The binder covered a stretch of a bacterial SH3b domain-containing protein that ran from an exposed loop, across a largely hydrophobic face of its strands, to a helix and the end of the chain. The binder was an 88-residue minibinder of three helices.

Target sequence: MAQKQVPIYVSPQGKRAVGQLKKGKKVTVIAVLNNQFFIKGLALHGQVKGWVTQLALEKLDKTFSDNLRVLSKRKKIVDDLIKNQQIALGMNTSEVIASMGKPNKKNSKLDREGRSDVYEYSTFERVAQYRLRRDGLGNLFKQKYYVKMETGKLSVKFNNNIVESIEETEGNPLGGQNVKIVPIPIELF

Starting binder: SELTKEELEFFVEFVKKNLSPEEAKKYIEVVANYKEFREYVEETESDPKYGLSEEERKANREALDLSMTLVQLMQAAAKAIARKRANQ

Predicted starting complex, target first:
């Protein structure tokens, strides 16, 4: 509910009002960005939609308000995970790509229970190998060549674009840097 | 990444099948608000009368991404609730 007459903008960074929200008009908050609210007015004489920059809402729907707070807190946590090239349960596909980059393999499936995806990330090192060869005179010598050897594998499984599980293969030391699993409880909702 | 219309329709069917009508309504309203906000963002970007700057368009898209994240989290929560009930 609006406590006073406030301007309504087309975007969160707009400088010109495209309308006004009258005192006492009931509103529904639909979206949020940086302490600004996208609202929809409920009125007998028409609807008004837009961003309000300083809306002192006296009473928000508690469930929706709590979800917006969780979303804002989640964004901070995810931004930190991306900065450190980490992933956690509850991230979406674009957040994982922002953190870890493009996967080495991906697999997608759509069925009656929804969409599932698997992203695989692999690390490799080059390992010297030797084989015995004969020269043109029949003499044996060792020929050096390199093979790629998989040193680590991370599987990220998504259910409806949300990370549901993370599986890391142990067996080779990774290069020591920054692939961690940090779960975010989905039950925050 | 953006949810497709088919993915959203699968979610609506899922909650109607697995949750009570009152619970399902809450989740459906989240989807409905997202769709309405997405349509607003698309309209304001495409109609020259709004004259949005690139910065204004970017801000609206960032807000839309946050709203998509809320939809995805609510989908995950609904599935978690349904799994608990199937195991009882």
């Amino acid at each position: 509910m609006a406590q006073k007459q406030v301007p309504i903008y087309v975007s969160p960074q707009g400088k010109r009002a495209v309308g006004q929200l009258k005192k006492g008009k009931k509103v529904t908050v639909i979206a949020v960005l940086n302490n600004q609210f996208f609202i929809k007015g409920l009125a007998l004489h028409g609807q008004v939609k837009g961003w309000v920059t300083q809306l002192a809402l006296e009473k928000l729907d508690k469930t929706f308000s709590d979800n917006l707070r969780v979303l804002s807190k989640r964004k901070k946590i995810v931004d930190d995970l991306i900065k450190n090239q980490q992933i956690a349960l509850g991230m979406n596909t674009s957040e994982v790509i922002a953190s870890m980059g493009k996967p080495n393999k991906k697999n997608s499936k759509l069925d009656r229970e929804g969409r599932s995806d698997v992203y695989e990330y692999s690390t490799f090192e080059r390992v010297a190998q030797y084989r015995l060869r004969r020269d043109g005179l029949g003499n044996l010598f060792k020929q050096k060549y390199y093979v790629k050897m998989e040193t680590g594998k991370l599987s990220v499984k998504f259910n409806n674009n949300i990370v549901e599980s993370i599986e890391e293969t142990e067996g080779n030391p990774l290069g020591g840097q920054n692939v961690k699993i940090v779960p975010i409880p989905i039950e925050l909702f | 990444s953006e949810l497709t219309k088919e993915e959203l329709e699968f979610f609506v069917e899922f909650v109607k099948k697995n949750l009570s009508p009152e619970e399902a309504k809450k989740y459906i309203e989240v989807v409905a608000n997202y769709k309405e906000f997405r349509e607003y963002v698309e309209e304001t970007e495409s109609d020259p009368k709004y004259g949005l700057s690139e910065e204004e368009r970017k801000a609206n898209r960032e807000a839309l991404d946050l709203s998509m994240t809320l939809v995805q989290l609510m989908q995950a929560a609904a599935k978690a609730i349904a799994r608990k009930r199937a195991n009882q």

All the structures and binding effects described here were predicted by computation, and none is an experimental result. At the start, the binder's second helix lay against target I30, F38 and W51, while its third ran from target S11 past L33 and L71 to F189. Each trial made one or two swaps in the best design so far.

The first trial changed N to Q at position 60, in the third helix, and was predicted to be neutral. The longer amide kept the hydrogen bond to target W51, stayed against S11 and also reached P12, though the binder shifted. The starting design was kept.

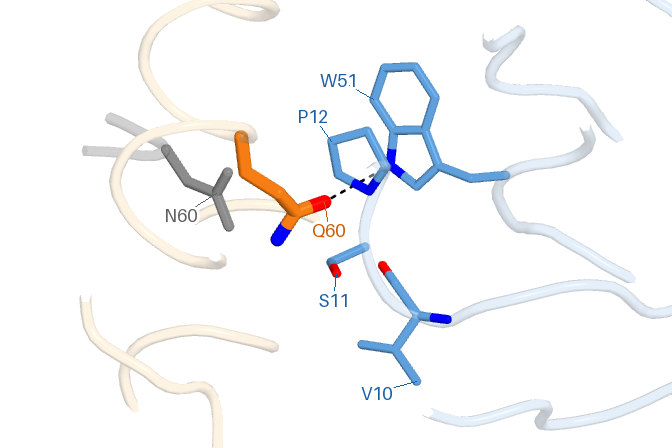
N to Q at position 60 beside target S11, P12 and W51, with the old side chain gray, the new one orange and target residues blue. These views use one predicted model apiece and draw its polar contacts as dashes; the text goes by what most predictions agree on, which may be fewer bonds.

The second trial combined E to S at position 56 with L to R at position 73, both in the third helix. Predicted affinity hardly moved, and neither was retained. Serine preserved the hydrogen bond to target S11. Arginine still touched target F189 and bonded to the backbone of E187, but its positive charge sat near R74, perhaps cancelling any gain.

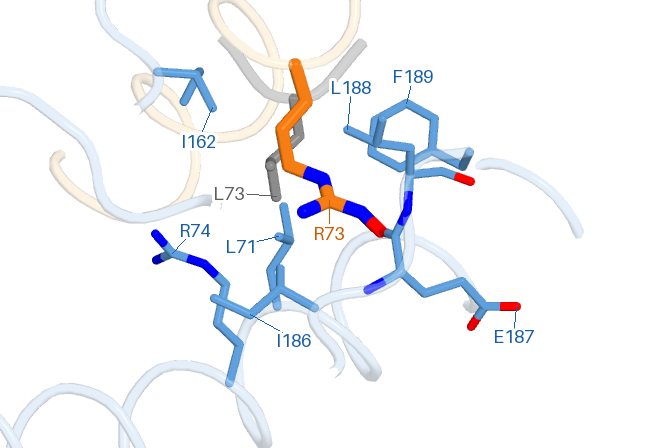
L to R at position 73, among target L71, R74, E187 and F189.

With N to M at position 60 and A to T at position 63, the third trial was predicted to bind worse. Methionine lay against target W51 but lost the hydrogen bond, and threonine, a turn further along the helix, lost alanine's contact with target L33. Either loss could have been responsible.

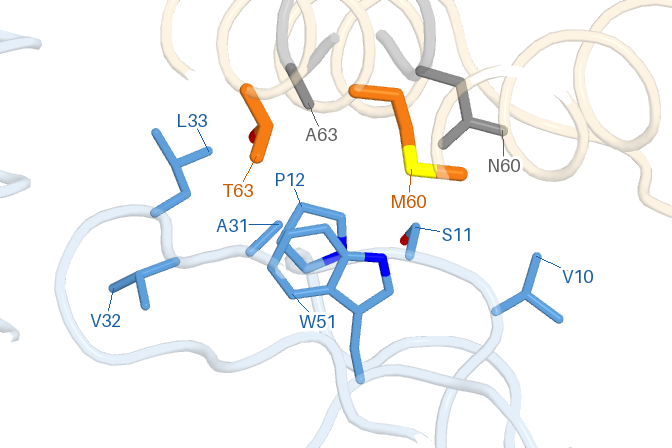
N to M at position 60 and A to T at position 63, near target P12, L33 and W51.

The fourth trial swapped M to K at position 74, also in the third helix, and predicted affinity fell. Methionine had rested on target F189, whereas lysine found no lasting partner. That aromatic ring probably suited a nonpolar neighbour better than a charged one.

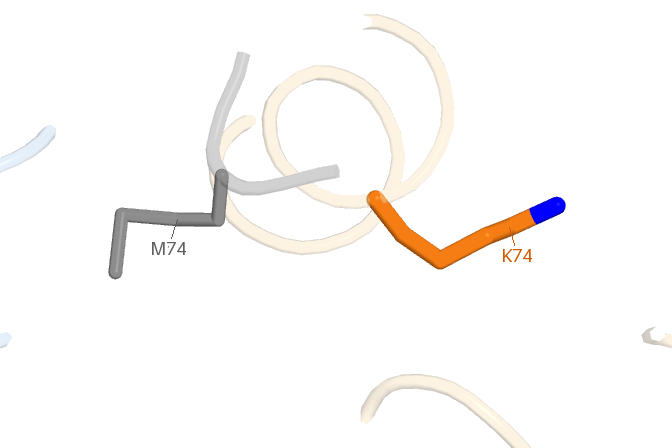
M to K at position 74, with no target residue near enough to draw.

The fifth trial paired T to D at position 44, in the second helix, with E to L at position 56. This design was expected to be a much weaker binder. Threonine had touched target V10 and glutamate had hydrogen-bonded to S11, but the variant could not be placed reliably, so its contacts could not be read or the blame divided.

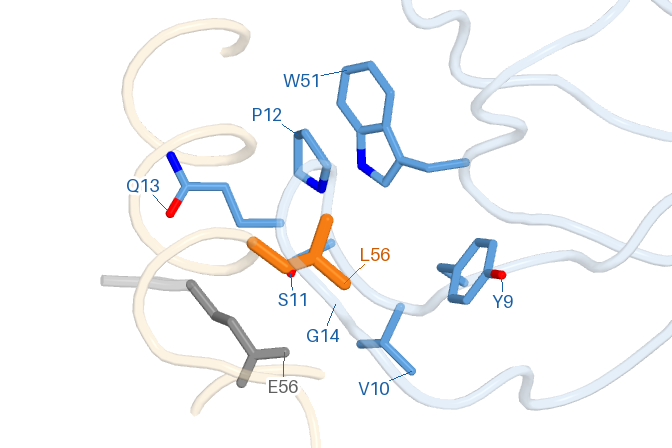
E to L at position 56, overlaid on the earlier pose near target V10, S11 and P12.

In the sixth trial, T to E at position 44 was predicted to be strongly deleterious by itself. Again the binding geometry was uncertain. Both acidic replacements suggested that a charge was poorly accommodated beside the hydrophobic target V10.

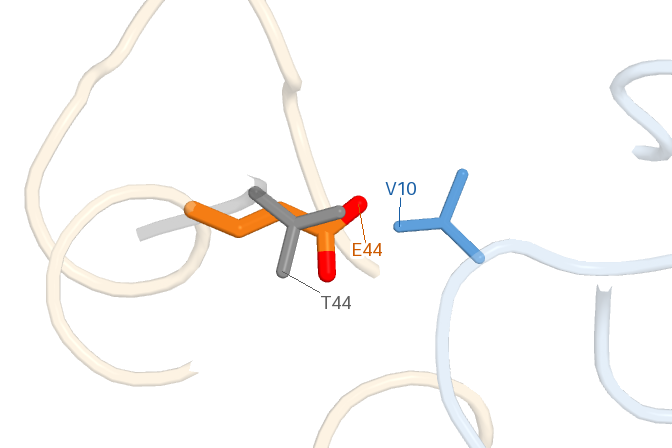
T to E at position 44, overlaid on the earlier pose beside target V10.

The seventh trial, K to H at position 84 near the end of the third helix, was predicted to bind worse. Neither side chain made a persistent contact with the target. The binder shifted, but the contacts did not explain the decline.

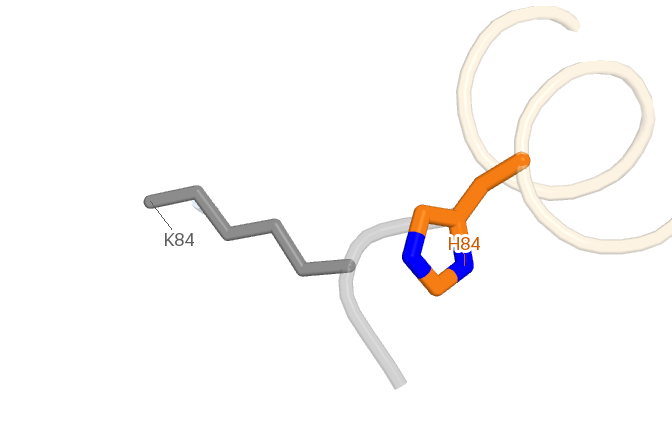
K to H at position 84, with no target residue within drawing range.

The eighth trial introduced S to D at position 53, in the loop before the third helix, and K to R at position 79, within that helix. Predicted affinity rose, and this became the best design so far. Serine had lacked a partner, but aspartate formed a salt bridge with target K15, and nearby binder E55 and E56 gained contacts with the same target loop. Arginine settled against target E113, which lysine had only grazed. Both swaps put opposite charges together, though their separate contributions were unknown.

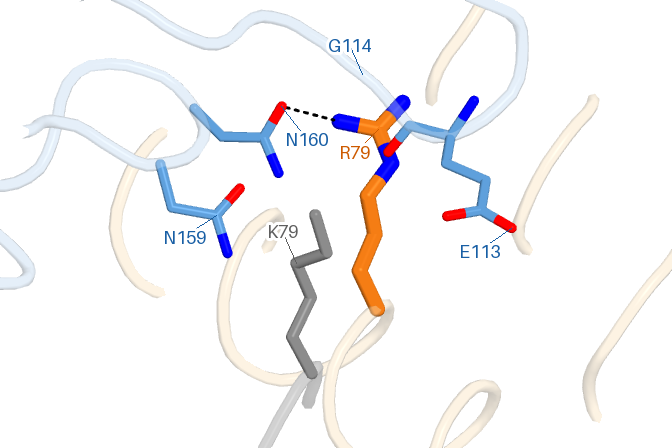
K to R at position 79, near target E113, N159 and N160.

On that new background, the ninth trial made E to L at position 56 alone, and predicted affinity dropped sharply. Glutamate had hydrogen-bonded to target S11 and lain against Q13 and K15. Leucine could bond to S11 only through its backbone, the binder shifted, and the salt bridge from binder D53 to target K15 disappeared. Since serine had been tolerated earlier, a side chain able to hydrogen-bond probably mattered more than the charge.

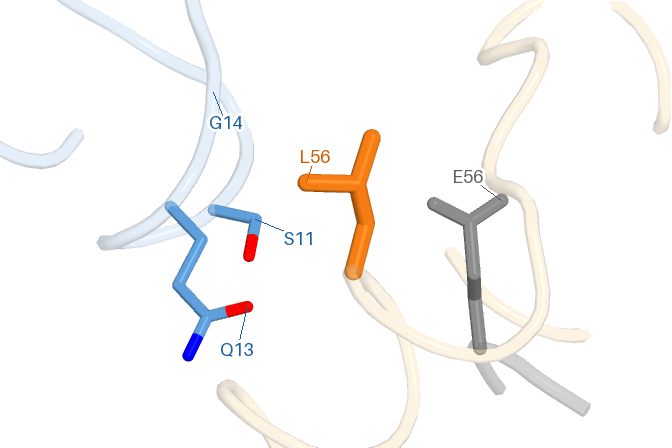
E to L at position 56, beside target S11, Q13 and G14.

The tenth trial changed Y to L at position 50, in the same binder loop as D53, and was expected to give a weaker binder. The backbone hydrogen bond to target R16 survived, although the binder moved. The aromatic ring may have helped seat the loop, but the contacts offered no clear cause.

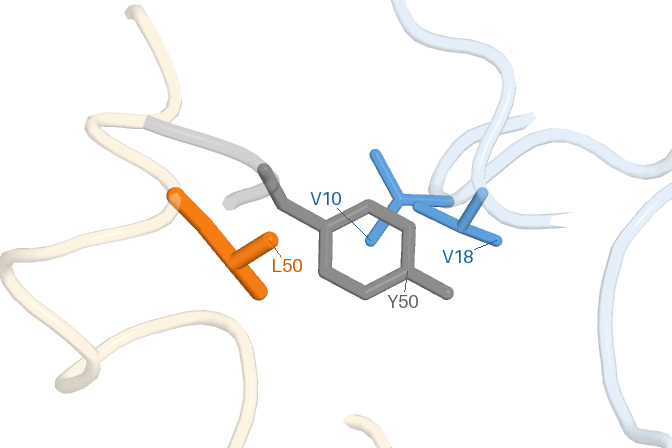
Y to L at position 50, near target V10 and V18.

Next came A to G at position 59, in the third helix, which was predicted to be deleterious. Alanine's methyl group had fitted against target P12 and Q13, and glycine scarcely reached them. Glycine's flexibility may also have loosened the helix.

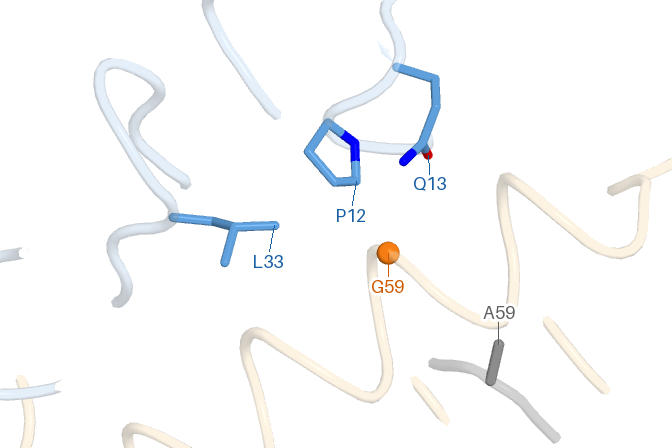
A to G at position 59, facing target P12, Q13 and L33.

The twelfth trial joined E to F at position 2, at the binder's N-terminus, with L to I at position 70, in the third helix. It was predicted to bind far worse. Position 2 stayed clear of the target. Leucine had only skimmed target F64, L68, L71 and L188, while isoleucine met L71 and binder T69 lost its contact there. A beta-branched side chain may have fitted the helix poorly, but neither swap was tested alone.

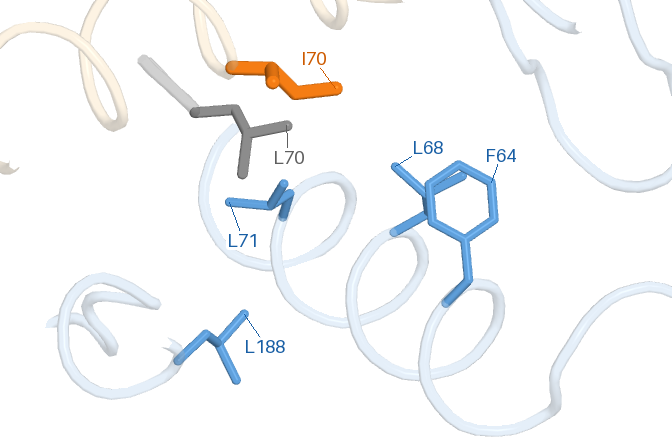
L to I at position 70, among target F64, L68, L71 and L188.

For the thirteenth trial, A to N at position 63, predicted affinity fell steeply. Alanine had nestled against target L33 and W51, and the variant had no dependable placement. A larger, polar group was probably hard to bury on that hydrophobic patch.

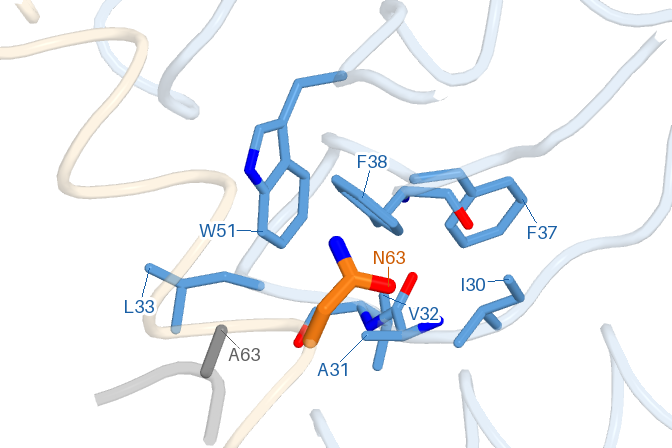
A to N at position 63, overlaid on the earlier pose near target L33, F38 and W51.

The fourteenth trial swapped L to Y at position 70 and was predicted to be beneficial, making it the best design so far. Where leucine had made only glancing contact, tyrosine lay against target F64, N67 and F189 and hydrogen-bonded to N67. A ring with a polar tip seemed well matched to this mix of aromatic and amide groups. The binder's first helix also gained contacts, E7 with target R115 and N161, and F10 with target L110.

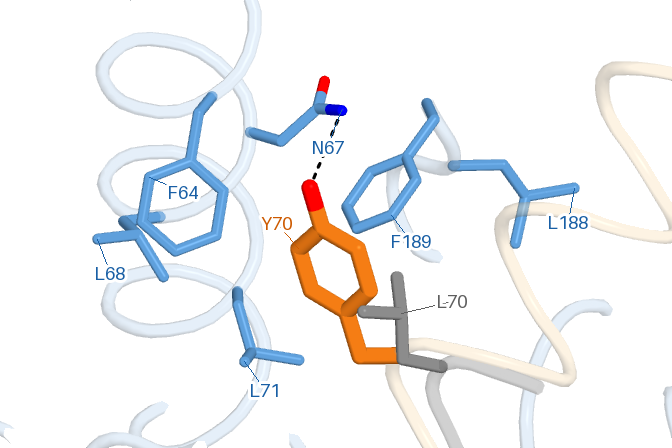
L to Y at position 70, surrounded by target F64, N67, L71 and F189.

With Y70 carried forward, the fifteenth trial made F to S at position 10, in the first helix, and T to V at position 69, in the third. Predicted affinity was about unchanged, and the pair was not adopted. Serine gave up most of phenylalanine's contact with target L110, D111 and R112. Valine lost the hydrogen bond to target N92 but kept L71 and added R74. The lost contacts were either dispensable or compensated.

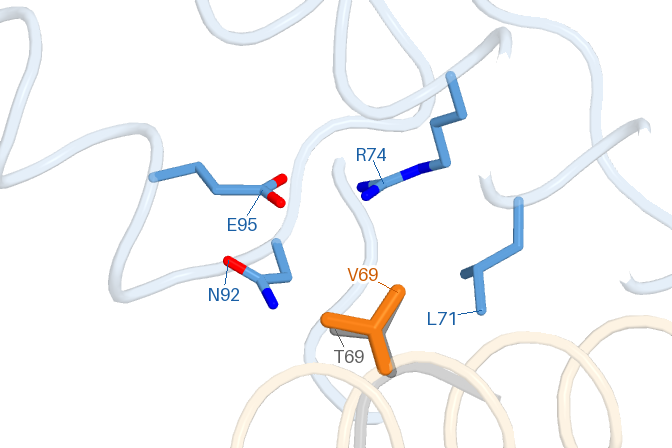
T to V at position 69, near target L71, R74 and N92.

The sixteenth trial, A to P at position 63, was expected to yield a far weaker binder. Proline still touched target L33 and W51, so the likelier problem was the binder's own helix, where proline removes a backbone hydrogen bond and tends to introduce a kink.

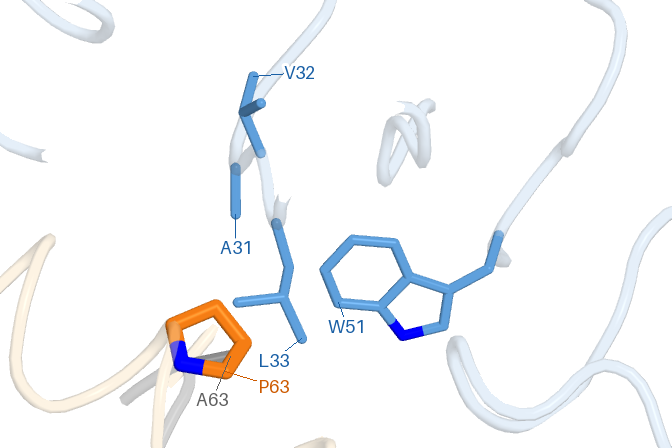
A to P at position 63, against target L33 and W51.

The seventeenth trial made A to W at position 63 and Y to W at position 70, and was predicted to be highly deleterious. Tryptophan at 63 spread onto target A31 and V32, while binder F37, E62 and L66 lost contacts, which suggested crowding. Tryptophan at 70 reached target L71 but gave up F64 and the hydrogen bond to N67. The two effects could not be separated.

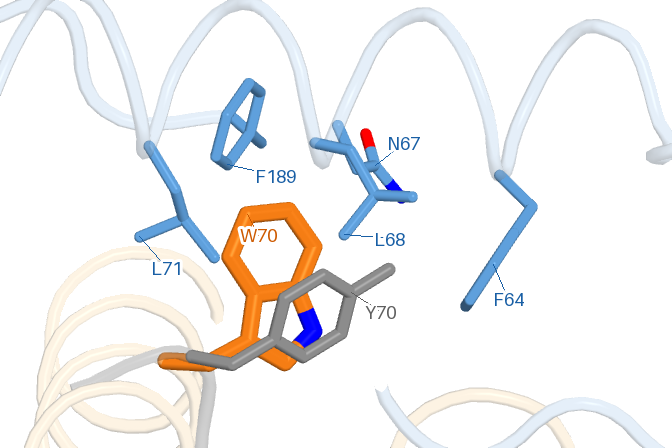
Y to W at position 70, among target F64, N67, L71 and F189.

The eighteenth trial combined F to M at position 37, in the second helix, with Q to E at position 75, in the third. It was predicted to bind about as well, and the best design so far stood. Methionine covered target A31, F38 and W51 as phenylalanine had, and glutamate stayed against target N160.

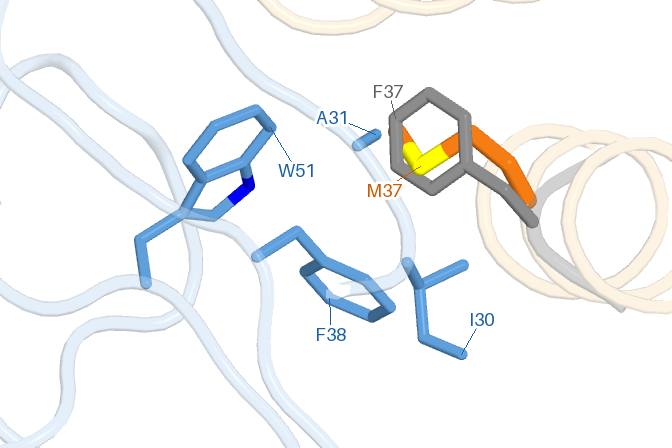
F to M at position 37, facing target A31, F38 and W51.

The best design overall came from the fourteenth trial and carried S to D at position 53, L to Y at position 70 and K to R at position 79. It was expected to be a much stronger binder than the start, and its interface was modelled with confidence.

Final binder: SELTKEELEFFVEFVKKNLSPEEAKKYIEVVANYKEFREYVEETESDPKYGLDEEERKANREALDLSMTYVQLMQAAARAIARKRANQ

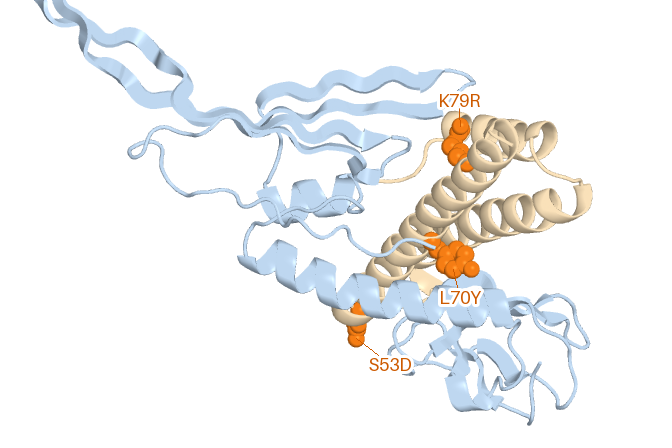
The final complex, with the target pale blue, the binder pale orange and the side chains that differ from the start as orange spheres.

The predictions favored a binder anchored along its third helix: alanine at 59 against target P12, alanine at 63 against L33 and W51, tyrosine at 70 between F64, N67 and F189, and methionine at 74 on F189. Hydrogen-bonding side chains suited position 56, facing target S11, and position 60, facing W51. Position 37 took either phenylalanine or methionine on the hydrophobic strand face, and tyrosine was preferred to leucine at 50. At the edges, aspartate at 53 near target K15 and arginine at 79 near E113 were favored as a pair. The predictions argued against acids at 44, leucine at 56, glycine at 59, lysine at 74 and, with no clear structural reason, histidine at 84. Position 63 looked especially restrictive, since every design that replaced its alanine was predicted to bind worse.